# Reading the interface between a minibinder and ribosomal protein bS16

The target is bS16, a protein of the small ribosomal subunit, here from Mycoplasmatota. Its binding site spans several strands and a neighbouring helix, with hydrophobic side chains bordered by charged ones.

Target sequence: MVKIRLKRMGSKFNPIYKIIIADARAPRDGRYIEVVGHYNPQSKEITFKEDRVLQWLGLGAQPTLTVKNLLTKKGVLALFTSKKVSK

Starting binder, 94 residues: SLERERTKRQIIAFLRSQGYEVRVERDKRDGKLKLIIRDPDTGVRVTMTLDTAIRNPRQALGFILIFMRYARAVEDGTYDEDYFAYLFDYYFYN

Co-folded model of the target and the binder:
């Protein structure tokens, strides 16, 4: 199973974020499979390899269970479900 | 085709319903039509080839929504890896 993660790079005052694909079973600070994009907060631009991102998304990259539970708790589901989780 | 035009309109209408500015422009550098999505609150911008979005509408929308919200969280200092993974799950596994 793979996951899409951000990895903070750059300097303390000028961070850059890599958009990475990693194996879910790999250590948190371990190797990643591929860099598929970047976000630069200074320029406000998200850049990415369209075919690679969409291929990975089509292959079912999965979030963690902890995140799923947290967002359900915050009630963010209304856009795409008829069922609301009140928390 | 009519189906491609319907898909394009659905993508644009959905993104606008989420509060984003959406334009289609021809990029002079490669001659391709680009979907340009901008969050008016943060100024964050994503650009994607229109044909790519039309051929992969669910994945394209999921990516755009996830990363726009992700960028907003970074801008606000509230970045949370958990929020990003929830949106990904919501669009691709529910």
């Amino acid at each position: 199973m793979v996951k899409i993660r951000l990895k903070r790079m750059g300097s303390k005052f000028n961070p850059i974020y890599k958009i990475i694909i990693a194996d879910a079973r790999a250590p948190r600070d371990g190797r990643y499979i591929e860099v598929v994009g970047h976000y630069n907060p200074q320029s406000k631009e998200i850049t990415f390899k369209e075919d690679r991102v969409l291929q990975w998304l089509g292959l079912g990259a999965q979030p963690t269970l902890t995140v799923k539970n947290l967002l359900t708790k915050k009630g963010v589901l209304a856009l795409f479900t008829s069922k609301k989780v009140s928390k | 085709s009519l189906e491609r035009e319907r898909t394009k309109r659905q993508i644009i209408a959905f993104l606008r319903s989420q509060g984003y500015e959406v334009r289609v422009e021809r990029d002079k550098r490669d001659g391709k039509l680009k979907l340009i999505i901008r969050d008016p609150d943060t100024g964050v911008r994503v650009t994607m080839t229109l044909d790519t979005a039309i051929r992969n509408p669910r994945q394209a929308l999921g990516f755009i929504l996830i990363f726009m919200r992700y960028a907003r969280a970074v801008e606000d200092g509230t970045y949370d890896e958990d929020y990003f993974a929830y949106l990904f799950d919501y669009y691709f596994y529910n």

All structures and binding effects described here come from computational prediction rather than measurement.

At the start, the binder's third strand pairs with the target's backbone at Lys44 and Ile46. Its third helix covers target Ile4, Leu6, Tyr39 and Phe48, while its fourth helix reaches target Leu57 and Gly60. Each candidate is built on the best design so far and compared with it, and its mutations are carried forward only if predicted binding improves.

## The third and fourth helices

Does Y90F + Y93L damage binding to the target?

Result: It doesn't; predicted binding is stable. In the binder's fourth helix, position 90 has no lasting target contact with either side chain. Binder Tyr93 hydrogen-bonds to the backbone of target Gly60, whereas leucine gives up that bond and lies against target Met1 and Ala61 as the binder repositions. The new packing may offset the loss.

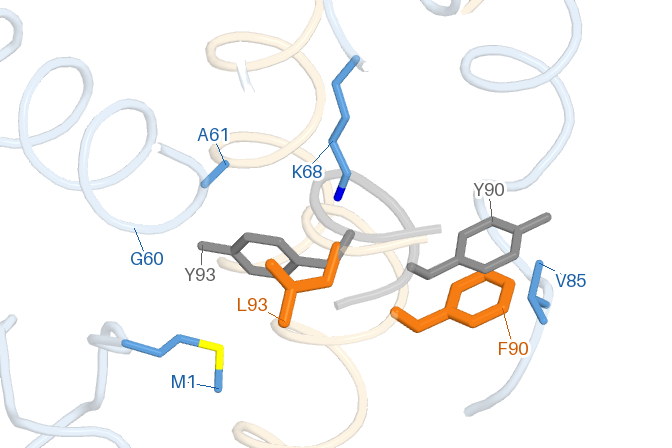
Y90F + Y93L near target Met1, Gly60 and Ala61, with the old binder overlaid on the new pose, old side chains gray, new ones orange and target residues blue. The close-ups each come from a single predicted structure, whose polar contacts are dashed; the text counts only contacts that most of the models share.

Should F63S be considered a gain-of-binding mutation?

Result: No, it is predicted to lose binding. Phe63, in the binder's third helix, rests against target Phe48 and Val53. With serine, the binder cannot be placed reliably. A small polar side chain probably leaves this hydrophobic patch poorly covered.

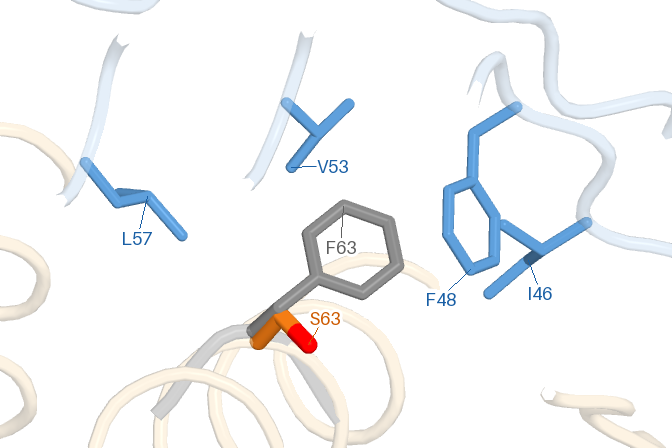
F63S overlaid on the earlier pose, with target Ile46, Phe48, Val53 and Leu57.

Weaker or stronger: the binder with A71L?

Result: Weaker, by prediction. Ala71, further along the binder's third helix, sits against target Tyr39. The leucine candidate yields no dependable model of the complex, which suggests too little room here for a bulky side chain.

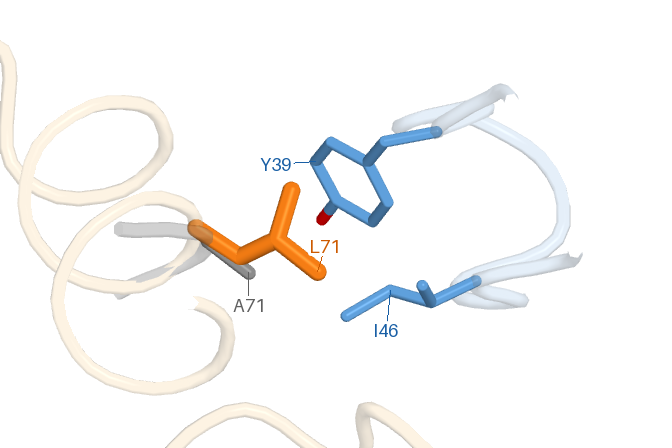
A71L overlaid on the earlier pose, beside target Tyr39 and Ile46.

If you tried Y86I, what outcome for binding would you anticipate?

Result: A predicted decline. Tyr86, in the binder's fourth helix, has no persistent target contact, yet isoleucine leaves the binding arrangement uncertain. The contacts do not explain this, although a beta-branched residue might destabilise the helix.

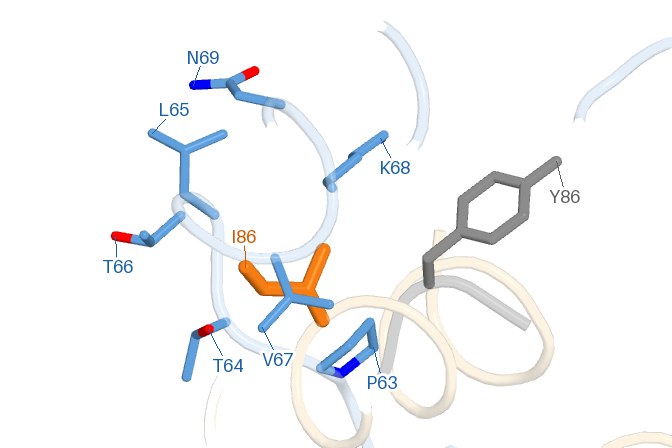
Y86I overlaid on the earlier pose, with the target segment from Pro63 to Asn69.

## The paired strand and the third helix

How would you characterise the effect of V46M + Y70M on binding?

Result: Favourable: predicted binding improves. On the binder's third strand, Met46 meets target Ile46 and Phe48, as valine did. In its third helix, Met70 retains tyrosine's contact with target Leu6. The binder resettles, bringing its Ala71 against target Ile46. Flexible methionines may fit this hydrophobic surface better, though neither can be credited alone. Both are carried forward.

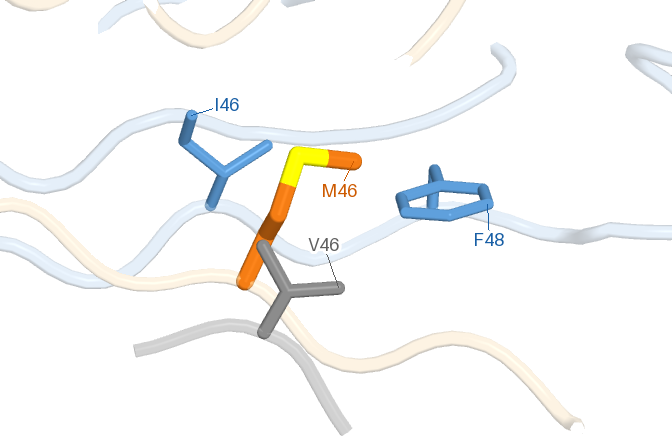
V46M beside target Ile46 and Phe48.

Does F14S + Q59V harm binding?

Result: It doesn't; modelled binding holds steady. Near the start of the binder's third helix, Gln59 only grazes the target, while valine rests on target Leu54, Leu57 and Pro63. In the binder's first helix, Ser14 brushes target Leu71, where phenylalanine had no regular partner. The binder moves, gaining some contacts but separating its Phe88 from target Lys3, with no net benefit.

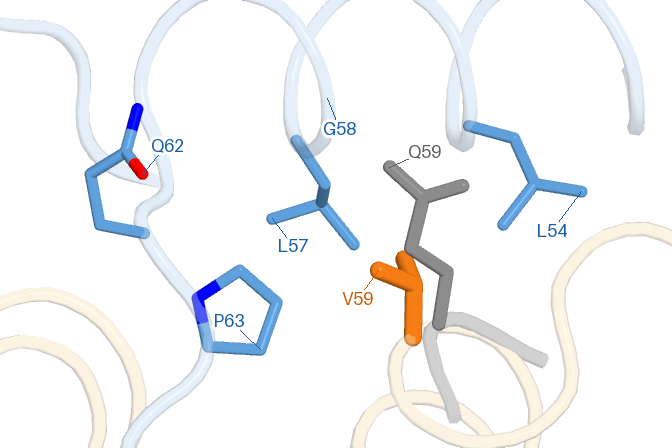
Q59V with target Leu54, Leu57 and Pro63.

Is R58A + A71Q a gain-of-binding candidate?

Result: No, it loses binding in the prediction. Both mutations lie in the binder's third helix. Its Arg58 skims target Gln62 and Pro63, whereas alanine meets target Leu70 in an altered pose. Binder Gln71 keeps alanine's partners, target Tyr39 and Ile46. Crowding at position 71 would agree with A71L, but the two mutations' effects cannot be separated.

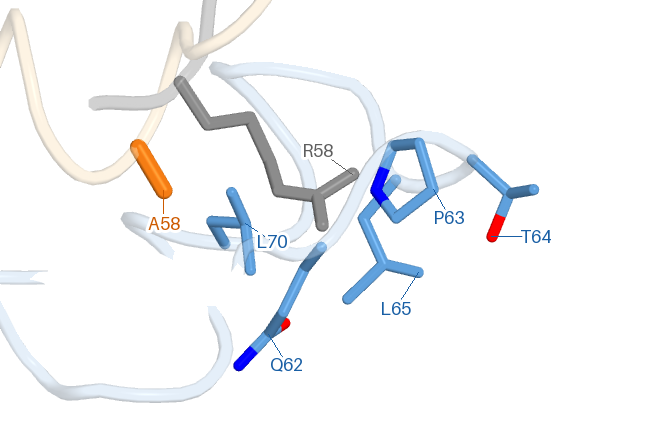
R58A near target Gln62, Pro63 and Leu70.

Is the binder weaker or stronger with R58E?

Result: Neither, by prediction. Glutamate contacts target Pro63 and Leu71, replacing arginine's light touch on target Gln62 and Pro63. Neither side chain forms a salt bridge with the target, which may be why this design tolerates the charge reversal. The binder keeps Arg58.

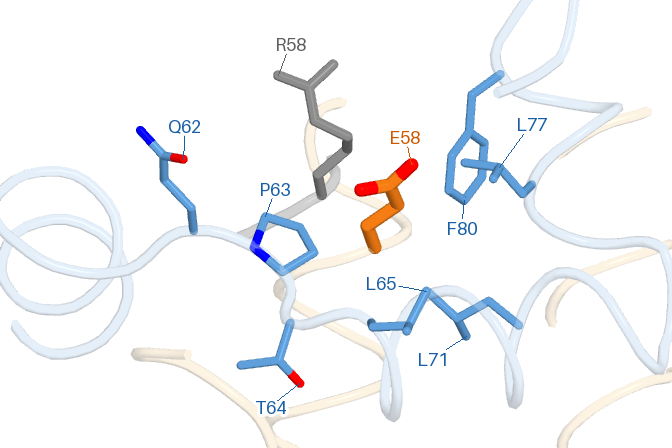
R58E with target Gln62, Pro63 and Leu71.

What would you expect Q59I to do to binding?

Result: An improvement is predicted. Glutamine makes only glancing contact with target Leu54, Leu57 and Gly58, while isoleucine nestles against both leucines. A nonpolar side chain plausibly suits this greasy face of the target's helix. The binder also adjusts so that its Arg69 reaches target Phe80. Q59I joins the best design so far.

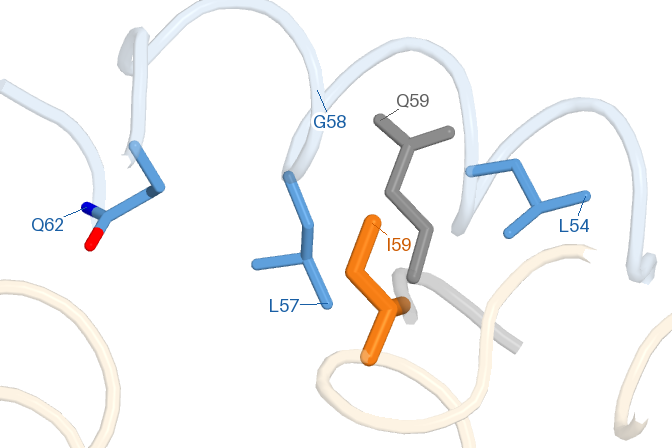
Q59I beside target Leu54, Leu57 and Gly58.

## The margins of the interface

How does M46L + Y91L affect binding?

Result: Neutral: computed binding is essentially unaltered. On the binder's strand, Leu46 covers target Ile46 and Phe48, as methionine does. In the binder's fourth helix, position 91 trades target Leu70 for Val76 and Phe80. Both changes preserve hydrophobic contact, which may explain the even outcome.

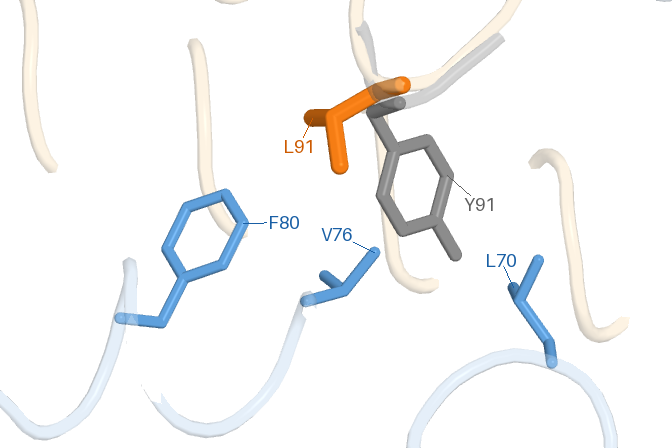
Y91L with target Leu70, Val76 and Phe80.

Would M48F + E75S damage binding?

Result: It would; predicted binding suffers. Glu75, in the binder's third helix, hydrogen-bonds to target Tyr39 and forms a salt bridge with target Lys44. Short, uncharged serine loses both interactions. On the binder's strand, the new phenylalanine keeps methionine's contact with target Phe48 and also meets target Glu50, which loses its hydrogen bond to binder Thr52. Either polar disruption could be responsible.

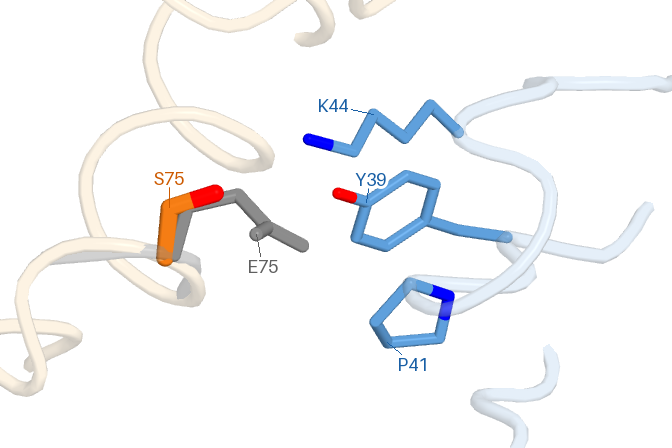
E75S near target Tyr39, Pro41 and Lys44.

Should Y83D + N94W count as a gain-of-binding candidate?

Result: No, it is expected to lose binding. Aspartate in the binder's fourth helix removes tyrosine's faint contact with target Leu79. At the binder's terminus, tryptophan replaces an unengaged asparagine but only skims target Gly60 and Ala61. The binder moves, parting its Asn56 from target Leu54 and its Arg69 from target Phe80, and new hydrophobic contacts elsewhere apparently fail to compensate.

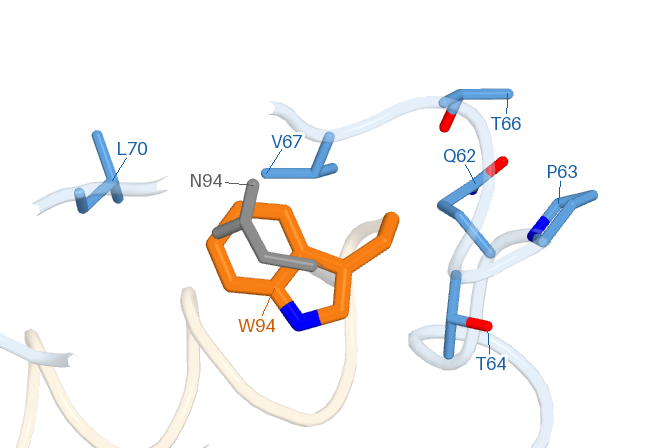
N94W with the old binder overlaid on the new pose, showing target Gln62, Pro63, Val67 and Leu70.

Weaker or stronger: the binder with Y93F?

Result: Weaker, in the model. Binder Tyr93 now lightly touches target Met1, Val2 and Gly60. Phenylalanine, lacking the hydroxyl, settles against target Met1, Lys3 and Ala61, but the binder shifts and its Glu81 leaves target Arg5. Since leucine was tolerated here alongside Y90F, the cost may come from this rearrangement rather than a strict need for the hydroxyl.

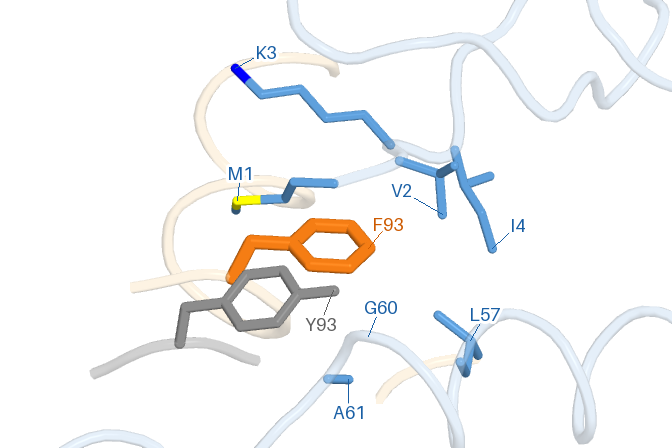
Y93F among target Met1, Val2, Lys3, Gly60 and Ala61.

If you tried R58E again, now with Ile59 in the binder, what would you anticipate?

Result: A decline in predicted binding. Arginine grazes target Gln62, and glutamate again reaches target Pro63 and Leu71. This time, however, the binder changes position and its Asn56 loses contact with target Leu54. The effect of a mutation can evidently depend on its neighbours.

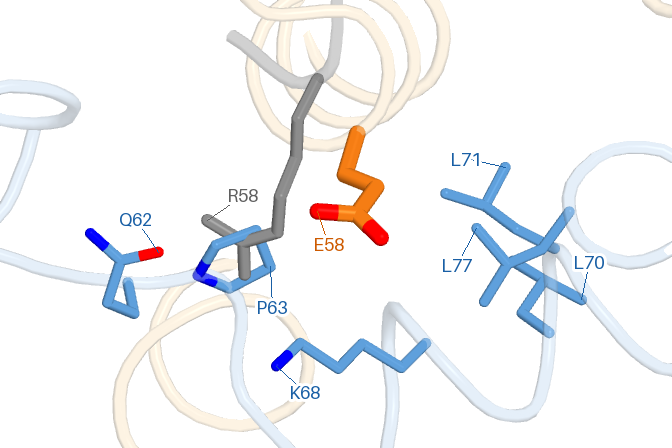
R58E near target Gln62, Pro63, Lys68 and Leu71.

## The hydrophobic centre and its surroundings

How would you describe the effect of F67Y on binding?

Result: Unfavourable: modelled binding suffers. Phe67, in the binder's third helix, lies against target Ile4 and Ile19. Tyrosine keeps these, reaches target Leu6 and hydrogen-bonds to the backbone of target Ile4, while binder Glu81 loses target Arg5. Burying a hydroxyl among hydrophobic side chains may cost more than the new bond repays.

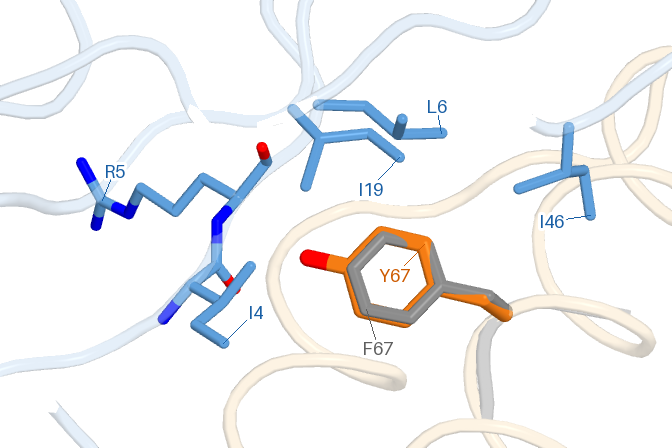
F67Y with target Ile4, Leu6 and Ile19.

Does F63I + E75K impair binding?

Result: It does; predicted binding falls. Binder Ile63 retains target Phe48, Val53 and Leu57, but not the ring's reach to target Ile4. Binder Lys75 loses glutamate's bonds to target Tyr39 and Lys44, and might repel the latter. The binder's third helix also rearranges its other contacts. Both mutations are plausible causes.

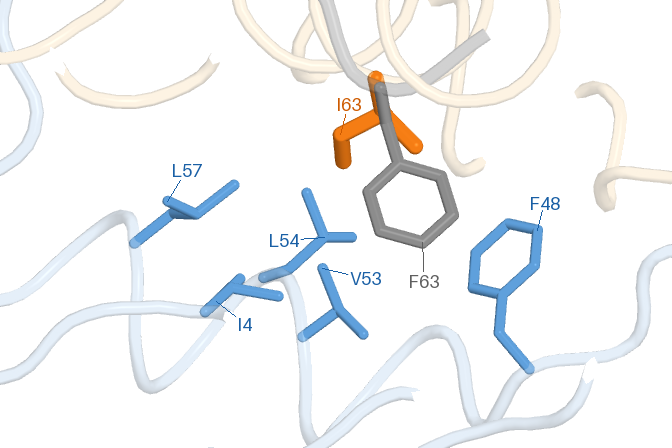
F63I among target Ile4, Phe48, Val53 and Leu57.

Should F67I + D89Y be considered a gain-of-binding candidate?

Result: Yes, it is predicted to gain binding. Binder Ile67 keeps target Ile19 and exchanges target Ile4 for Ile46, while binder Met70 takes up the contact with Ile4. In the binder's fourth helix, Tyr89 lies against target Met1, which aspartate scarcely reached. Nearby, binder Phe88 meets target Val2, and binder Tyr93 hydrogen-bonds to that residue's backbone. The benefit may come from the repacked centre, the closer fit at the target's N-terminus, or both. The pair is carried forward.

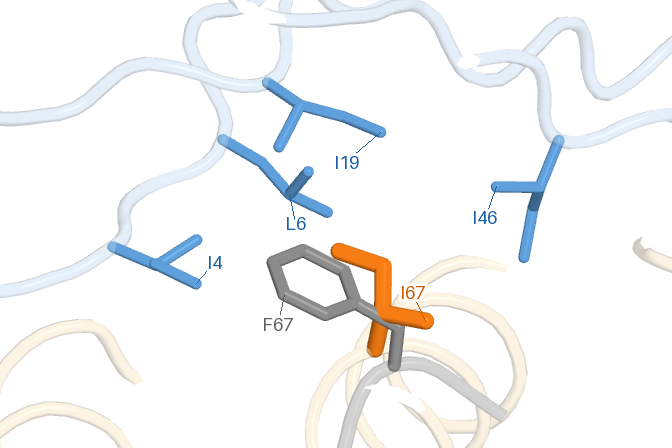
F67I with target Ile4, Leu6, Ile19 and Ile46.

Is binding weaker or stronger with T49N + I67V?

Result: Neither, as computed. On the binder's strand, Asn49 preserves threonine's hydrogen bonds to target Glu50 and adds some packing there. The smaller binder Val67 keeps target Ile46 but loses Ile19. Gains elsewhere, including binder Gln18 against target Phe80, may balance that loss. Neither mutation is kept.

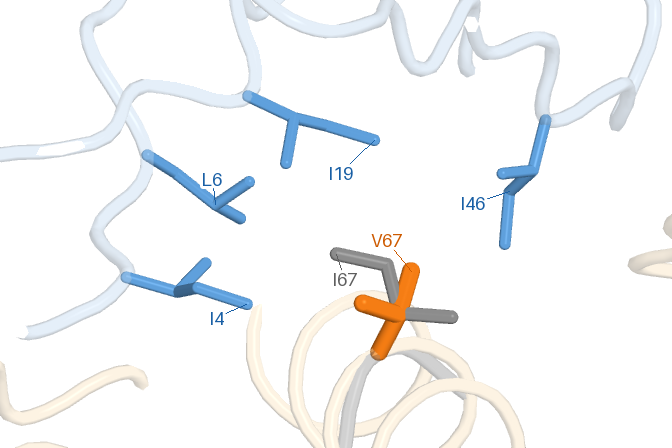
I67V near target Ile19 and Ile46.

What outcome for binding would you anticipate from Y79F + Y91Q?

Result: A large predicted decline. Tyr79, in a binder loop, hydrogen-bonds to the backbone of target Leu6. Phenylalanine touches target Leu6 and Tyr17 but lacks that bond. Binder Tyr91 covers target Val76 and Phe80, whereas glutamine merely brushes target Lys84. The binder moves and sheds further contacts, including its Met70 with target Ile4. Losing a polar anchor and hydrophobic cover together probably explains the drop, though their shares are unknown.

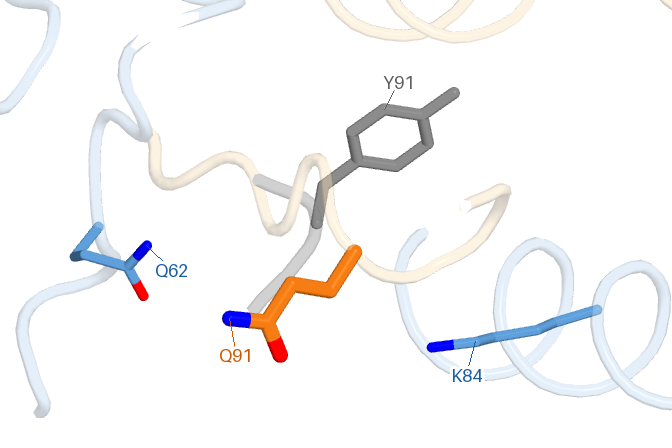
Y91Q with the old binder overlaid on the new pose, showing target Gln62 and Lys84.

## The whole interface

The best design overall carries V46M + Q59I + F67I + Y70M + D89Y. It is predicted to bind far better than the start, with a confidently modelled interface.

Final sequence: SLERERTKRQIIAFLRSQGYEVRVERDKRDGKLKLIIRDPDTGVRMTMTLDTAIRNPRIALGFILIIMRMARAVEDGTYDEDYFAYLFYYYFYN

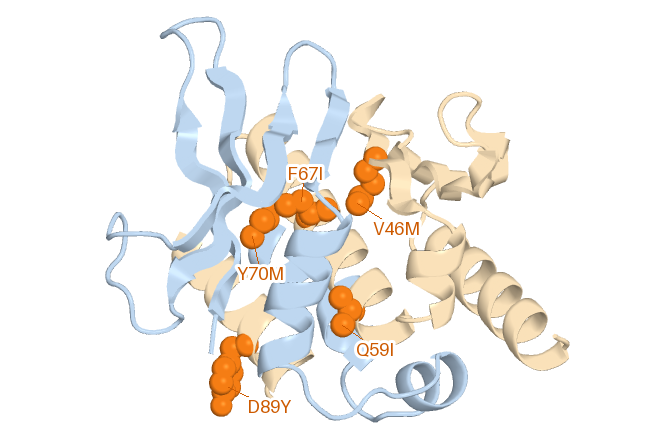
The final complex, with the target pale blue, the binder pale orange and side chains that differ from the start as orange spheres.

The predictions favour a broad hydrophobic face beside a paired strand. On the binder, that means phenylalanine at 63 over target Phe48 and Val53, and isoleucine at 59 against target Leu54 and Leu57, the only gain traced to a single mutation. Candidates with paired mutations support methionine or leucine at binder position 46, isoleucine or valine at 67, methionine at 70, tyrosine at 89, and tyrosine or leucine at 91.

Around that face, the models favour keeping the polar anchors: binder Arg45 with target Glu45, binder Thr49 and Thr52 with target Glu50, binder Glu75 with target Tyr39 and Lys44, and binder Tyr79 and Tyr93 with the target's backbone.

They disfavour serine at binder position 63, tyrosine at 67, larger replacements for alanine at 71, isoleucine at 86 and, once Ile59 is present, glutamate at 58. Added contacts alone are a poor guide: the better predicted binders fit nonpolar side chains to the target's centre while preserving the hydrogen bonds and salt bridges at its edge.